Designing a nanobody against phosphopantetheine adenylyltransferase

The target is phosphopantetheine adenylyltransferase from Acidimicrobiia, possibly a single domain of it.

Target sequence: MAVAFYPGSFDPFHLGHLDVVEQAVALFGDLVIGVMHNPDKPSGMFSPAERTDLVRQSVAHLGKQVCVEMYGGLTVAAASKIAASFIIKSARTGGDFEVEQQMAQTNHGATGIETVLLFSRPQHSFISSRYIRQFVDYTGEIVTPMVSSPVLKALIAKQDIAKQKLGAK

Starting nanobody (numbered sequentially, not by an antibody scheme): EVQLVESGGGQVETGGSLRLSCQASGSTLEILFVAWFRQRPGKEREFVATIVALGDRTTYGSSVKGRFTISRDNAKSTVYLQMNSLKPEDTAVYYCYAIFDGGDSWGQGTQVTVSS

Here is the predicted structure of the unmutated complex.
Amino acid sequence: MAVAFYPGSFDPFHLGHLDVVEQAVALFGDLVIGVMHNPDKPSGMFSPAERTDLVRQSVAHLGKQVCVEMYGGLTVAAASKIAASFIIKSARTGGDFEVEQQMAQTNHGATGIETVLLFSRPQHSFISSRYIRQFVDYTGEIVTPMVSSPVLKALIAKQDIAKQKLGAK
Amino acid sequence: EVQLVESGGGQVETGGSLRLSCQASGSTLEILFVAWFRQRPGKEREFVATIVALGDRTTYGSSVKGRFTISRDNAKSTVYLQMNSLKPEDTAVYYCYAIFDGGDSWGQGTQVTVSS
Repeated sequence: MAVAFYPGSFDPFHLGHLDVVEQAVALFGDLVIGVMHNPDKPSGMFSPAERTDLVRQSVAHLGKQVCVEMYGGLTVAAASKIAASFIIKSARTGGDFEVEQQMAQTNHGATGIETVLLFSRPQHSFISSRYIRQFVDYTGEIVTPMVSSPVLKALIAKQDIAKQKLGAK
Repeated sequence: EVQLVESGGGQVETGGSLRLSCQASGSTLEILFVAWFRQRPGKEREFVATIVALGDRTTYGSSVKGRFTISRDNAKSTVYLQMNSLKPEDTAVYYCYAIFDGGDSWGQGTQVTVSS
């Protein structure tokens, strides 16, 4: 039985990511989602633990088919540790595709692990974690069409905390 | 680079209506996502409404829900903000922001003034 592995930073997880997760489960049955972090670098908007919890909440409707785990270090090391049959990645632009193609070829050469590239559906193609992070200073609610409810609540909470610190008397 | 041009601003009495337009120029790229923001005097820029072009999914800020309607016209590559039941508190500069295939852009803003 093949084990599919979907790695990403997921900072934050968004509906484009969820779209890929749902496609992967439909195509391959079971999926391990790897929340990847570099332990030598500062945390992003959410800590790795926060990201992992938000991903779990966002994919809860998929039940036992999806396992969410946190990994530090290289993607191929995590994939090898879980005996993944292949890695799932996605791309939104031609430039993203070129980067993912080069990484897939390098990973295969080093480890023999194949990469499957999936595309989010057109209605989610505009979504990126970068855009979501850029909007936090306005209101978290602008990103409502971009994220799951758990992630939206977490973004709003982060904005409220930041405003309290900036507005501290 | 794509330029967004807002139009339709102006003065209106309390209870009146205005329709703002946001149109892309300088490219044929499709608009994928549009947000309207506003900046009221002495306030930070705030979210008003969004539309995801594919599927026409919309979201509204709590202060405008039920009074404002965002829509688009595919044939004209234009997004509209219909503003009804206007209040003096709606006085602001209104900005259009859009995500295209290949990037994003802000408009220059259009003034809306609601008099008593």

All structures and outcomes here are computed rather than measured, and real binding may differ.

1. Is Ile99Leu predicted to hurt or help binding to the target? It hurts. The binder's Ile99, in CDR3, rests against the target's Phe126 and Tyr131, but with leucine the nanobody cannot be placed reliably. The two side chains are equally large and similarly oily, so isoleucine's branch near the backbone probably suits this spot. Ile99 stays.

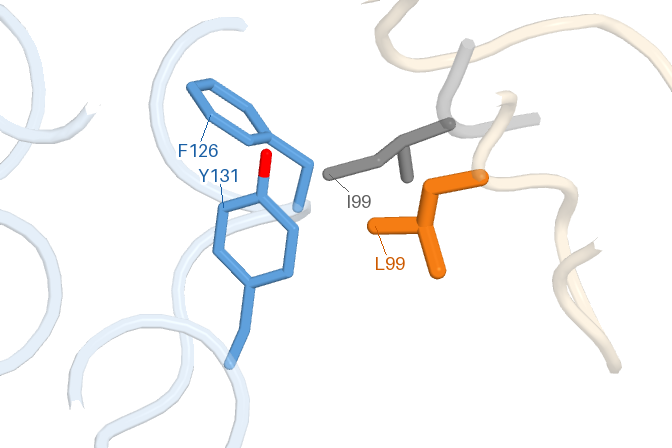
Ile99Leu beside the target's Phe126 and Tyr131, with the old side chain in gray, the new one in orange and target residues in blue. Throughout, dashed lines are the polar contacts of just the one model drawn; a bond that most other predictions lack is treated as absent in the text.

2. Should we expect Val52Ile to leave binding intact, or change it? Expect a change for the better. Like valine, isoleucine at this CDR2 position lies against the target's Phe126 and Pro145, and its extra carbon may fill that nonpolar space more fully. The framework also gains contacts: the binder's Phe37 meets the target's Phe135, and the target's Tyr138 picks up the binder's Phe47 and a backbone hydrogen bond with the binder's Arg45. This becomes the best design so far.

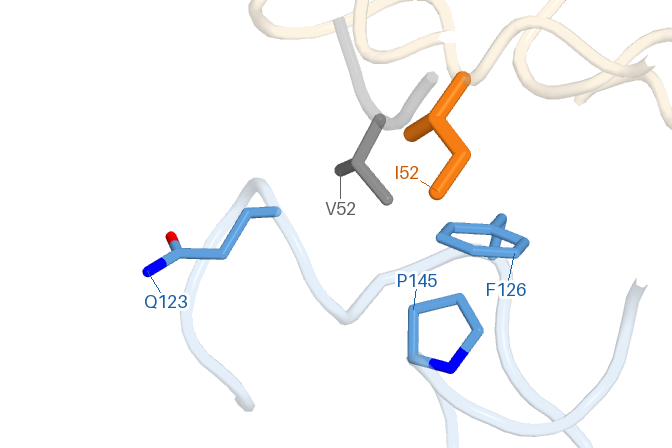
Val52Ile with the target's Gln123, Phe126 and Pro145.

3. In what direction, if any, would Gly103Val move predicted binding? Sharply downward. Position 103, in the binder's CDR3, only grazes the target's Tyr131 with either residue, while the hydrogen bond from the binder's Tyr97 to the target's Gln134 disappears. Glycine allows backbone shapes that valine resists, so the substitution may distort the loop. Gly103 is kept.

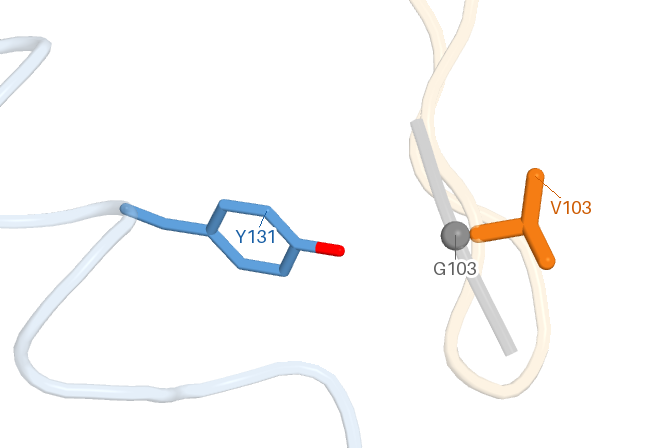
Gly103Val next to the target's Tyr131.

4. Does Phe33Trp improve predicted binding? No, it makes it worse. The binder's Phe33, in CDR1, sits among the target's Phe126, Ile142 and Met146. Tryptophan keeps these neighbors and also reaches the target's Phe135, but the binder's Tyr97 again loses its hydrogen bond to Gln134. The larger ring may shift nearby side chains at a cost that outweighs the added contact. The round 2 design remains the best so far.

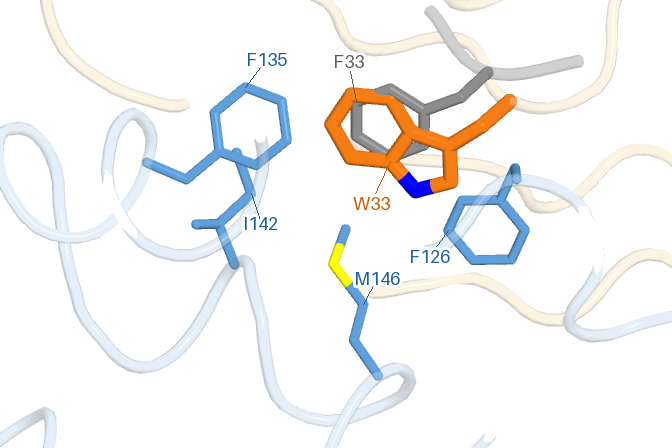
Phe33Trp among the target's Phe126, Phe135, Ile142 and Met146.

5. Is Asp101Ser expected to make this binder stickier? No, less sticky. The binder's Asp101, in CDR3, brushes the target's Arg92 and Thr93, whereas serine brushes only Thr93. The binder's Asp104 also loses its salt bridge to the target's Arg130. At the target's Tyr138, the binder's Phe47 drops away and Arg45 trades the backbone hydrogen bond for simple packing. A negative charge plausibly suits a loop so close to target arginines, and Asp101 stays.

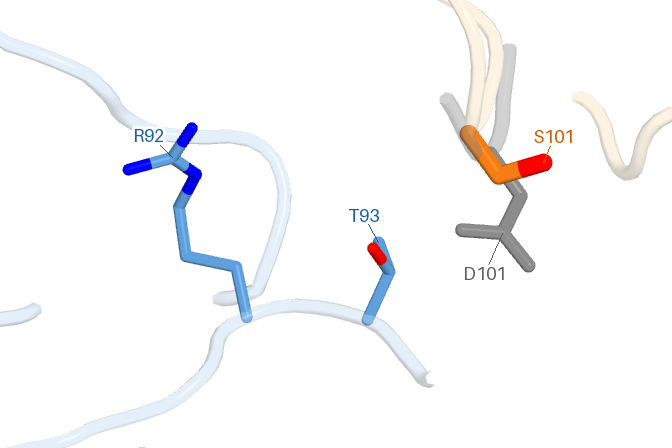
Asp101Ser near the target's Arg92 and Thr93.

6. Is predicted binding better after Ile52Asp + Tyr97Lys + Asp104Ser, or not? It is far worse, and no dependable binding arrangement emerges. Aspartate puts a charge where the binder's Ile52 met the target's nonpolar Phe126 and Pro145. Lysine removes the CDR3 ring that lay against the target's Phe135 and hydrogen-bonded to Gln134. Serine gives up the charge with which Asp104, beside the target's Tyr131, paired with Arg130. Any of these could be responsible, and none is carried forward.

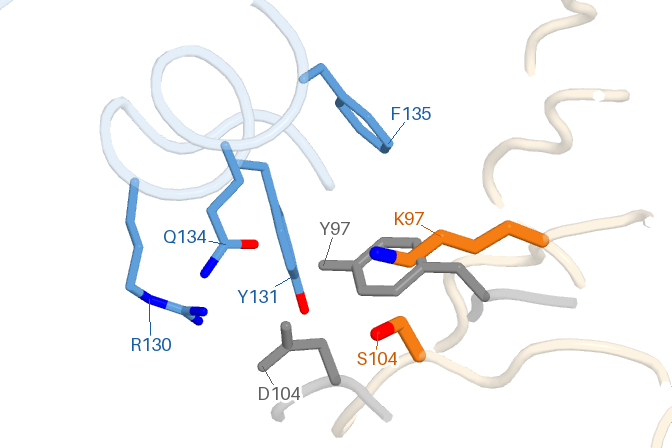
Tyr97Lys and Asp104Ser with the target's Arg130, Tyr131, Gln134 and Phe135.

7. Is Ala35Leu + Gly102Asn + Asp104His predicted to help or hurt? It hurts greatly, leaving the nanobody's position uncertain. The binder's Ala35, in CDR1, lightly touched the target's Ile142, and Gly102, in CDR3, just reached the target's Thr93. Larger residues may not fit there, and histidine cannot be relied on to replace Asp104's salt bridge to the target's Arg130. These effects cannot be separated, and the set is dropped.

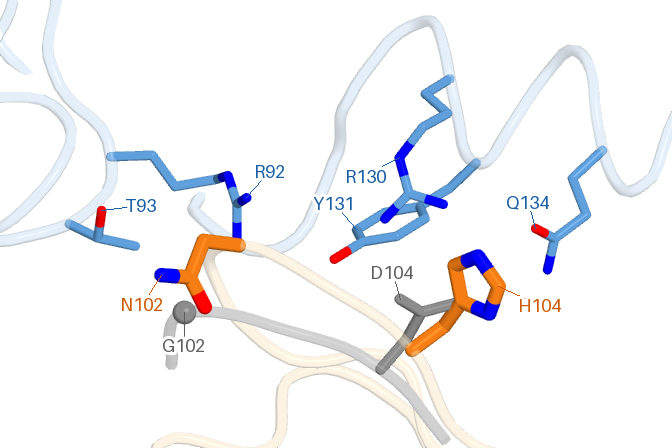
Asp104His and Gly102Asn, laid onto the earlier design's pose, with the target's Arg92, Thr93, Arg130, Tyr131 and Gln134.

8. Should we expect Thr50Ile + Phe100Gln + Gly103Leu to preserve binding, or change it? Expect a large change for the worse, with no trustworthy placement on the target. The binder's Thr50, in CDR2, only skimmed the target's Ile142, as Gly103 did Tyr131, and Phe100, in CDR3, had no consistent partner. Such thin contacts explain little. Losing Gly103 is a suspect after round 3, though the other substitutions may contribute. The best design so far is unchanged.

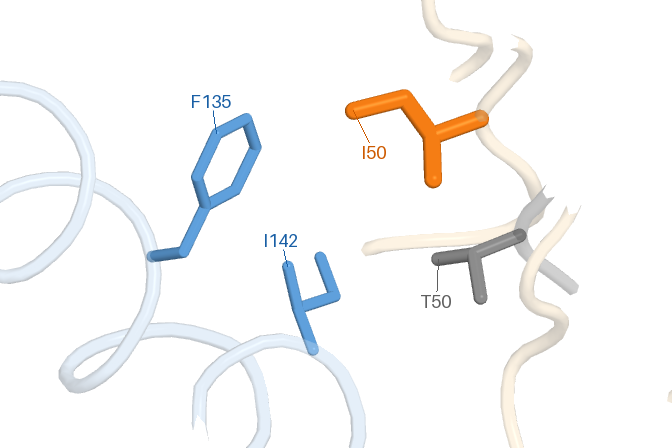
Thr50Ile near the target's Phe135 and Ile142.

9. Which way, if at all, would Phe33Val move predicted binding? Steeply downward. The binder's phenylalanine spanned the target's Phe126, Ile142 and Met146, and with valine no convincing complex forms in the prediction. Valine is hydrophobic, but probably too short to bridge this patch. It is not adopted.

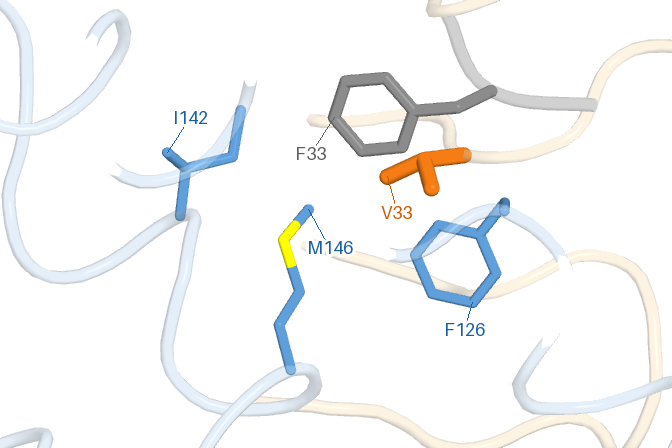
Phe33Val with the target's Phe126, Ile142 and Met146.

10. Does Tyr97Val improve predicted binding? No, it makes it much worse, and the docking becomes unreliable. The binder's Tyr97 offered a ring to the target's Phe135 and a hydrogen bond to Gln134, while valine has neither ring nor hydroxyl. Together with round 6, this suggests that the position needs an aromatic side chain with some reach. Tyr97 stays.

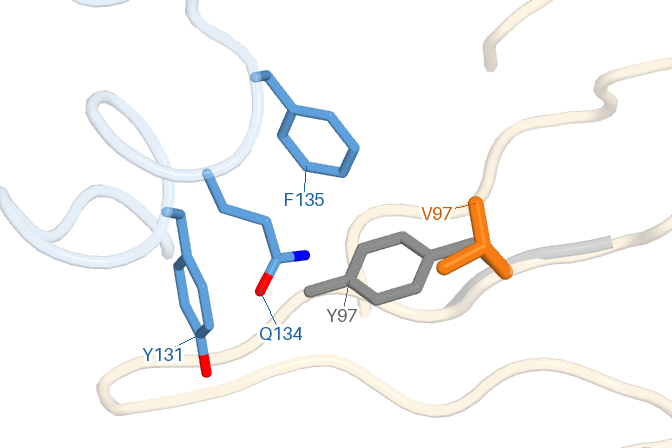
Tyr97Val, laid onto the earlier design's pose, with the target's Tyr131, Gln134 and Phe135.

11. Is Phe33Leu expected to make the nanobody stickier? No, far less sticky. Leucine is closer in size to phenylalanine than valine is, yet the model again cannot settle where the binder sits. Of the residues tried at this binder position, only phenylalanine and tryptophan hold a clear place against the target's Phe126, Ile142 and Met146, which points to a need for a broad, flat ring. Leucine is set aside.

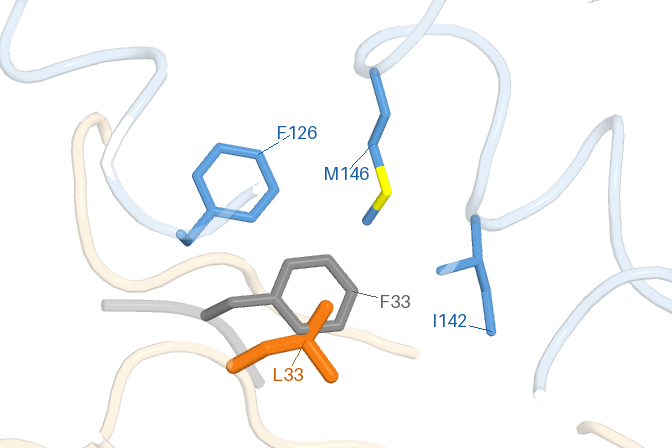
Phe33Leu with the target's Phe126, Ile142 and Met146.

12. Is predicted binding better after Leu32Val + Ile99Val + Asp101Thr, or not? It is much worse, with no well-defined complex. The binder's Leu32, in CDR1, and Ile99 both leaned on the target's Phe126, and Ile99 also met Tyr131. Shortening both may leave those rings poorly covered, while threonine removes the charge near the target's Arg92. No single substitution can be blamed, and the round 2 design stays in place.

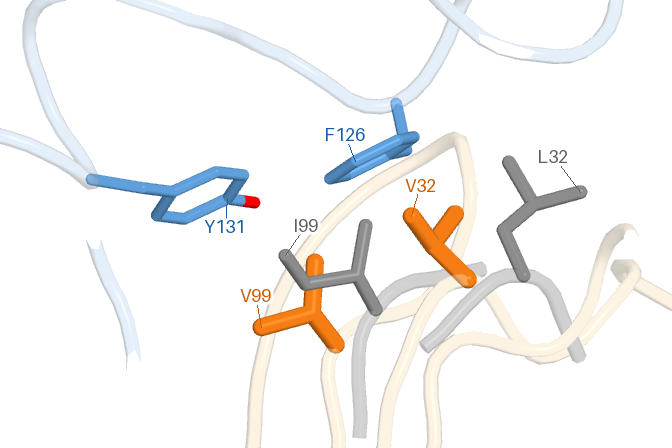
Ile99Val and Leu32Val beside the target's Phe126 and Tyr131.

13. Is Phe33Trp + Leu54Ala + Gly55Asn predicted to hurt or help? It helps. The binder's Trp33 again adds the target's Phe135 to Phe126, Ile142 and Met146. In CDR2, Ala54 keeps leucine's contacts with the target's Pro122 and Gln123, and Asn55 grazes Gln123 where glycine had no regular partner. The binder's Ile52 shifts from the target's Pro145 to Gln123, and the binder's Arg57 takes up Pro145. Around the target's Tyr138, the framework changes as in round 5. Since tryptophan alone does worse, the CDR2 pair appears to make the difference, perhaps by letting the binder settle around the larger ring, though neither member is tested alone. All three substitutions enter the best design so far.

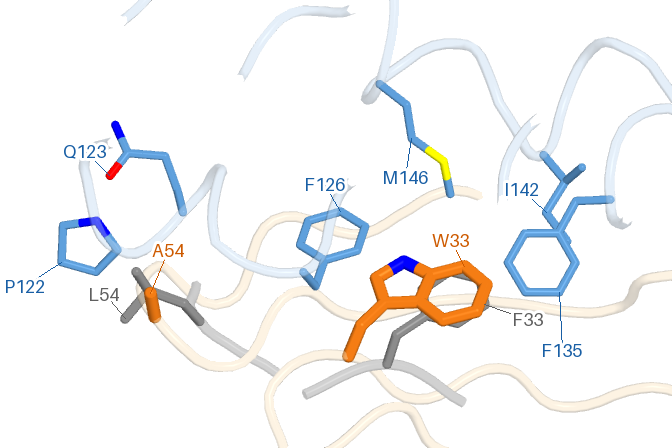
Phe33Trp and Leu54Ala with the target's Pro122, Gln123, Phe126, Phe135, Ile142 and Met146.

14. Should we expect Arg57Gln to leave binding as it is, or change it? Expect a change for the better. The binder's Arg57, in CDR2, lay against the target's Pro145, which glutamine touches only lightly. The contacts do not explain the gain, although a shorter, uncharged side chain may be easier to accommodate beside a nonpolar proline. Gln57 is carried forward.

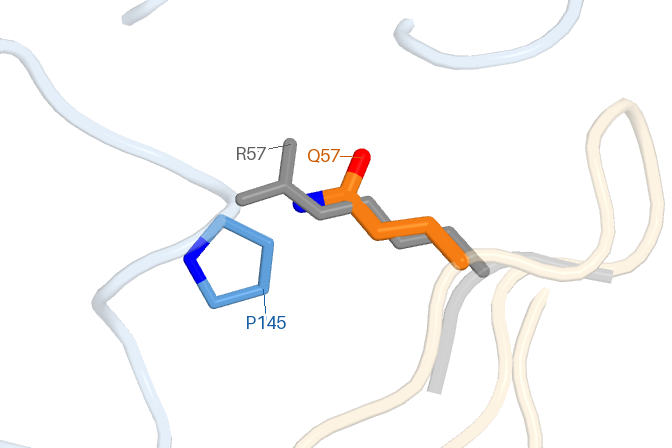
Arg57Gln beside the target's Pro145.

15. In what direction, if any, would Leu32Gln move predicted binding? It stays about where it is. Glutamine at this CDR1 position keeps leucine's contact with the target's Phe126 and adds a hydrogen bond to the target's Ser125. That bond may merely repay the cost of drawing a polar group away from water. Leu32 is retained.

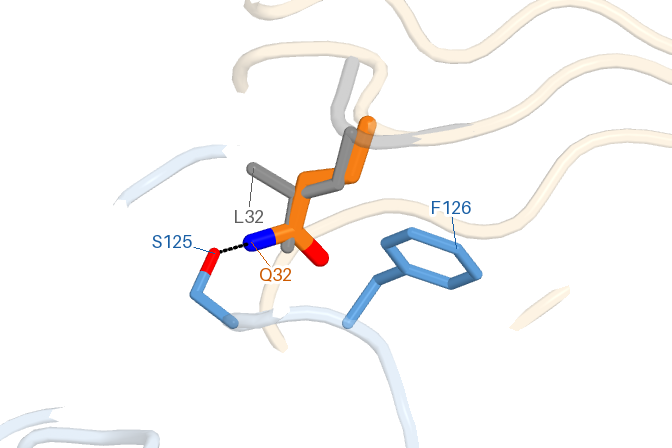
Leu32Gln with the target's Ser125 and Phe126.

The best design overall comes from round 14 and carries Phe33Trp + Val52Ile + Leu54Ala + Gly55Asn + Arg57Gln. It is predicted to bind far better than the starting nanobody, with moderate confidence in the modelled interface.

Final sequence: EVQLVESGGGQVETGGSLRLSCQASGSTLEILWVAWFRQRPGKEREFVATIIAANDQTTYGSSVKGRFTISRDNAKSTVYLQMNSLKPEDTAVYYCYAIFDGGDSWGQGTQVTVSS

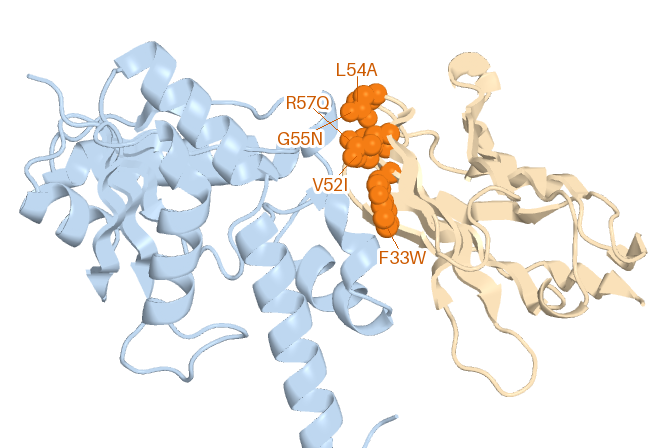
The whole final complex, with the target in pale blue, the binder in pale orange and the side chains that differ from the start as orange spheres.

What does this target want from a binder? The predictions favor close nonpolar cover of its Phe126, Tyr131, Phe135, Tyr138, Ile142 and Met146. On the binder, that means a large aromatic ring at 33, tyrosine at 97 against the target's Phe135, and isoleucine at 52 and 99 around its Phe126. Tryptophan at 33 is favored in company with Ala54 and Asn55, but not alone. The framework's Phe37, Arg45 and Phe47, never varied here, cover the target between Phe135 and Ile142.

Toward the edges, the predictions accept leucine or glutamine at binder position 32, prefer glutamine to arginine at 57, and favor keeping Asp101 and Gly103. Asp104, which ends up hydrogen-bonded to the target's Tyr131, also seems worth keeping, although it is only ever replaced alongside other residues. The predictions argue against aliphatic side chains in place of the rings at 33 and 97, leucine at 99, bulk at 103, and assuming that an added contact will improve predicted binding.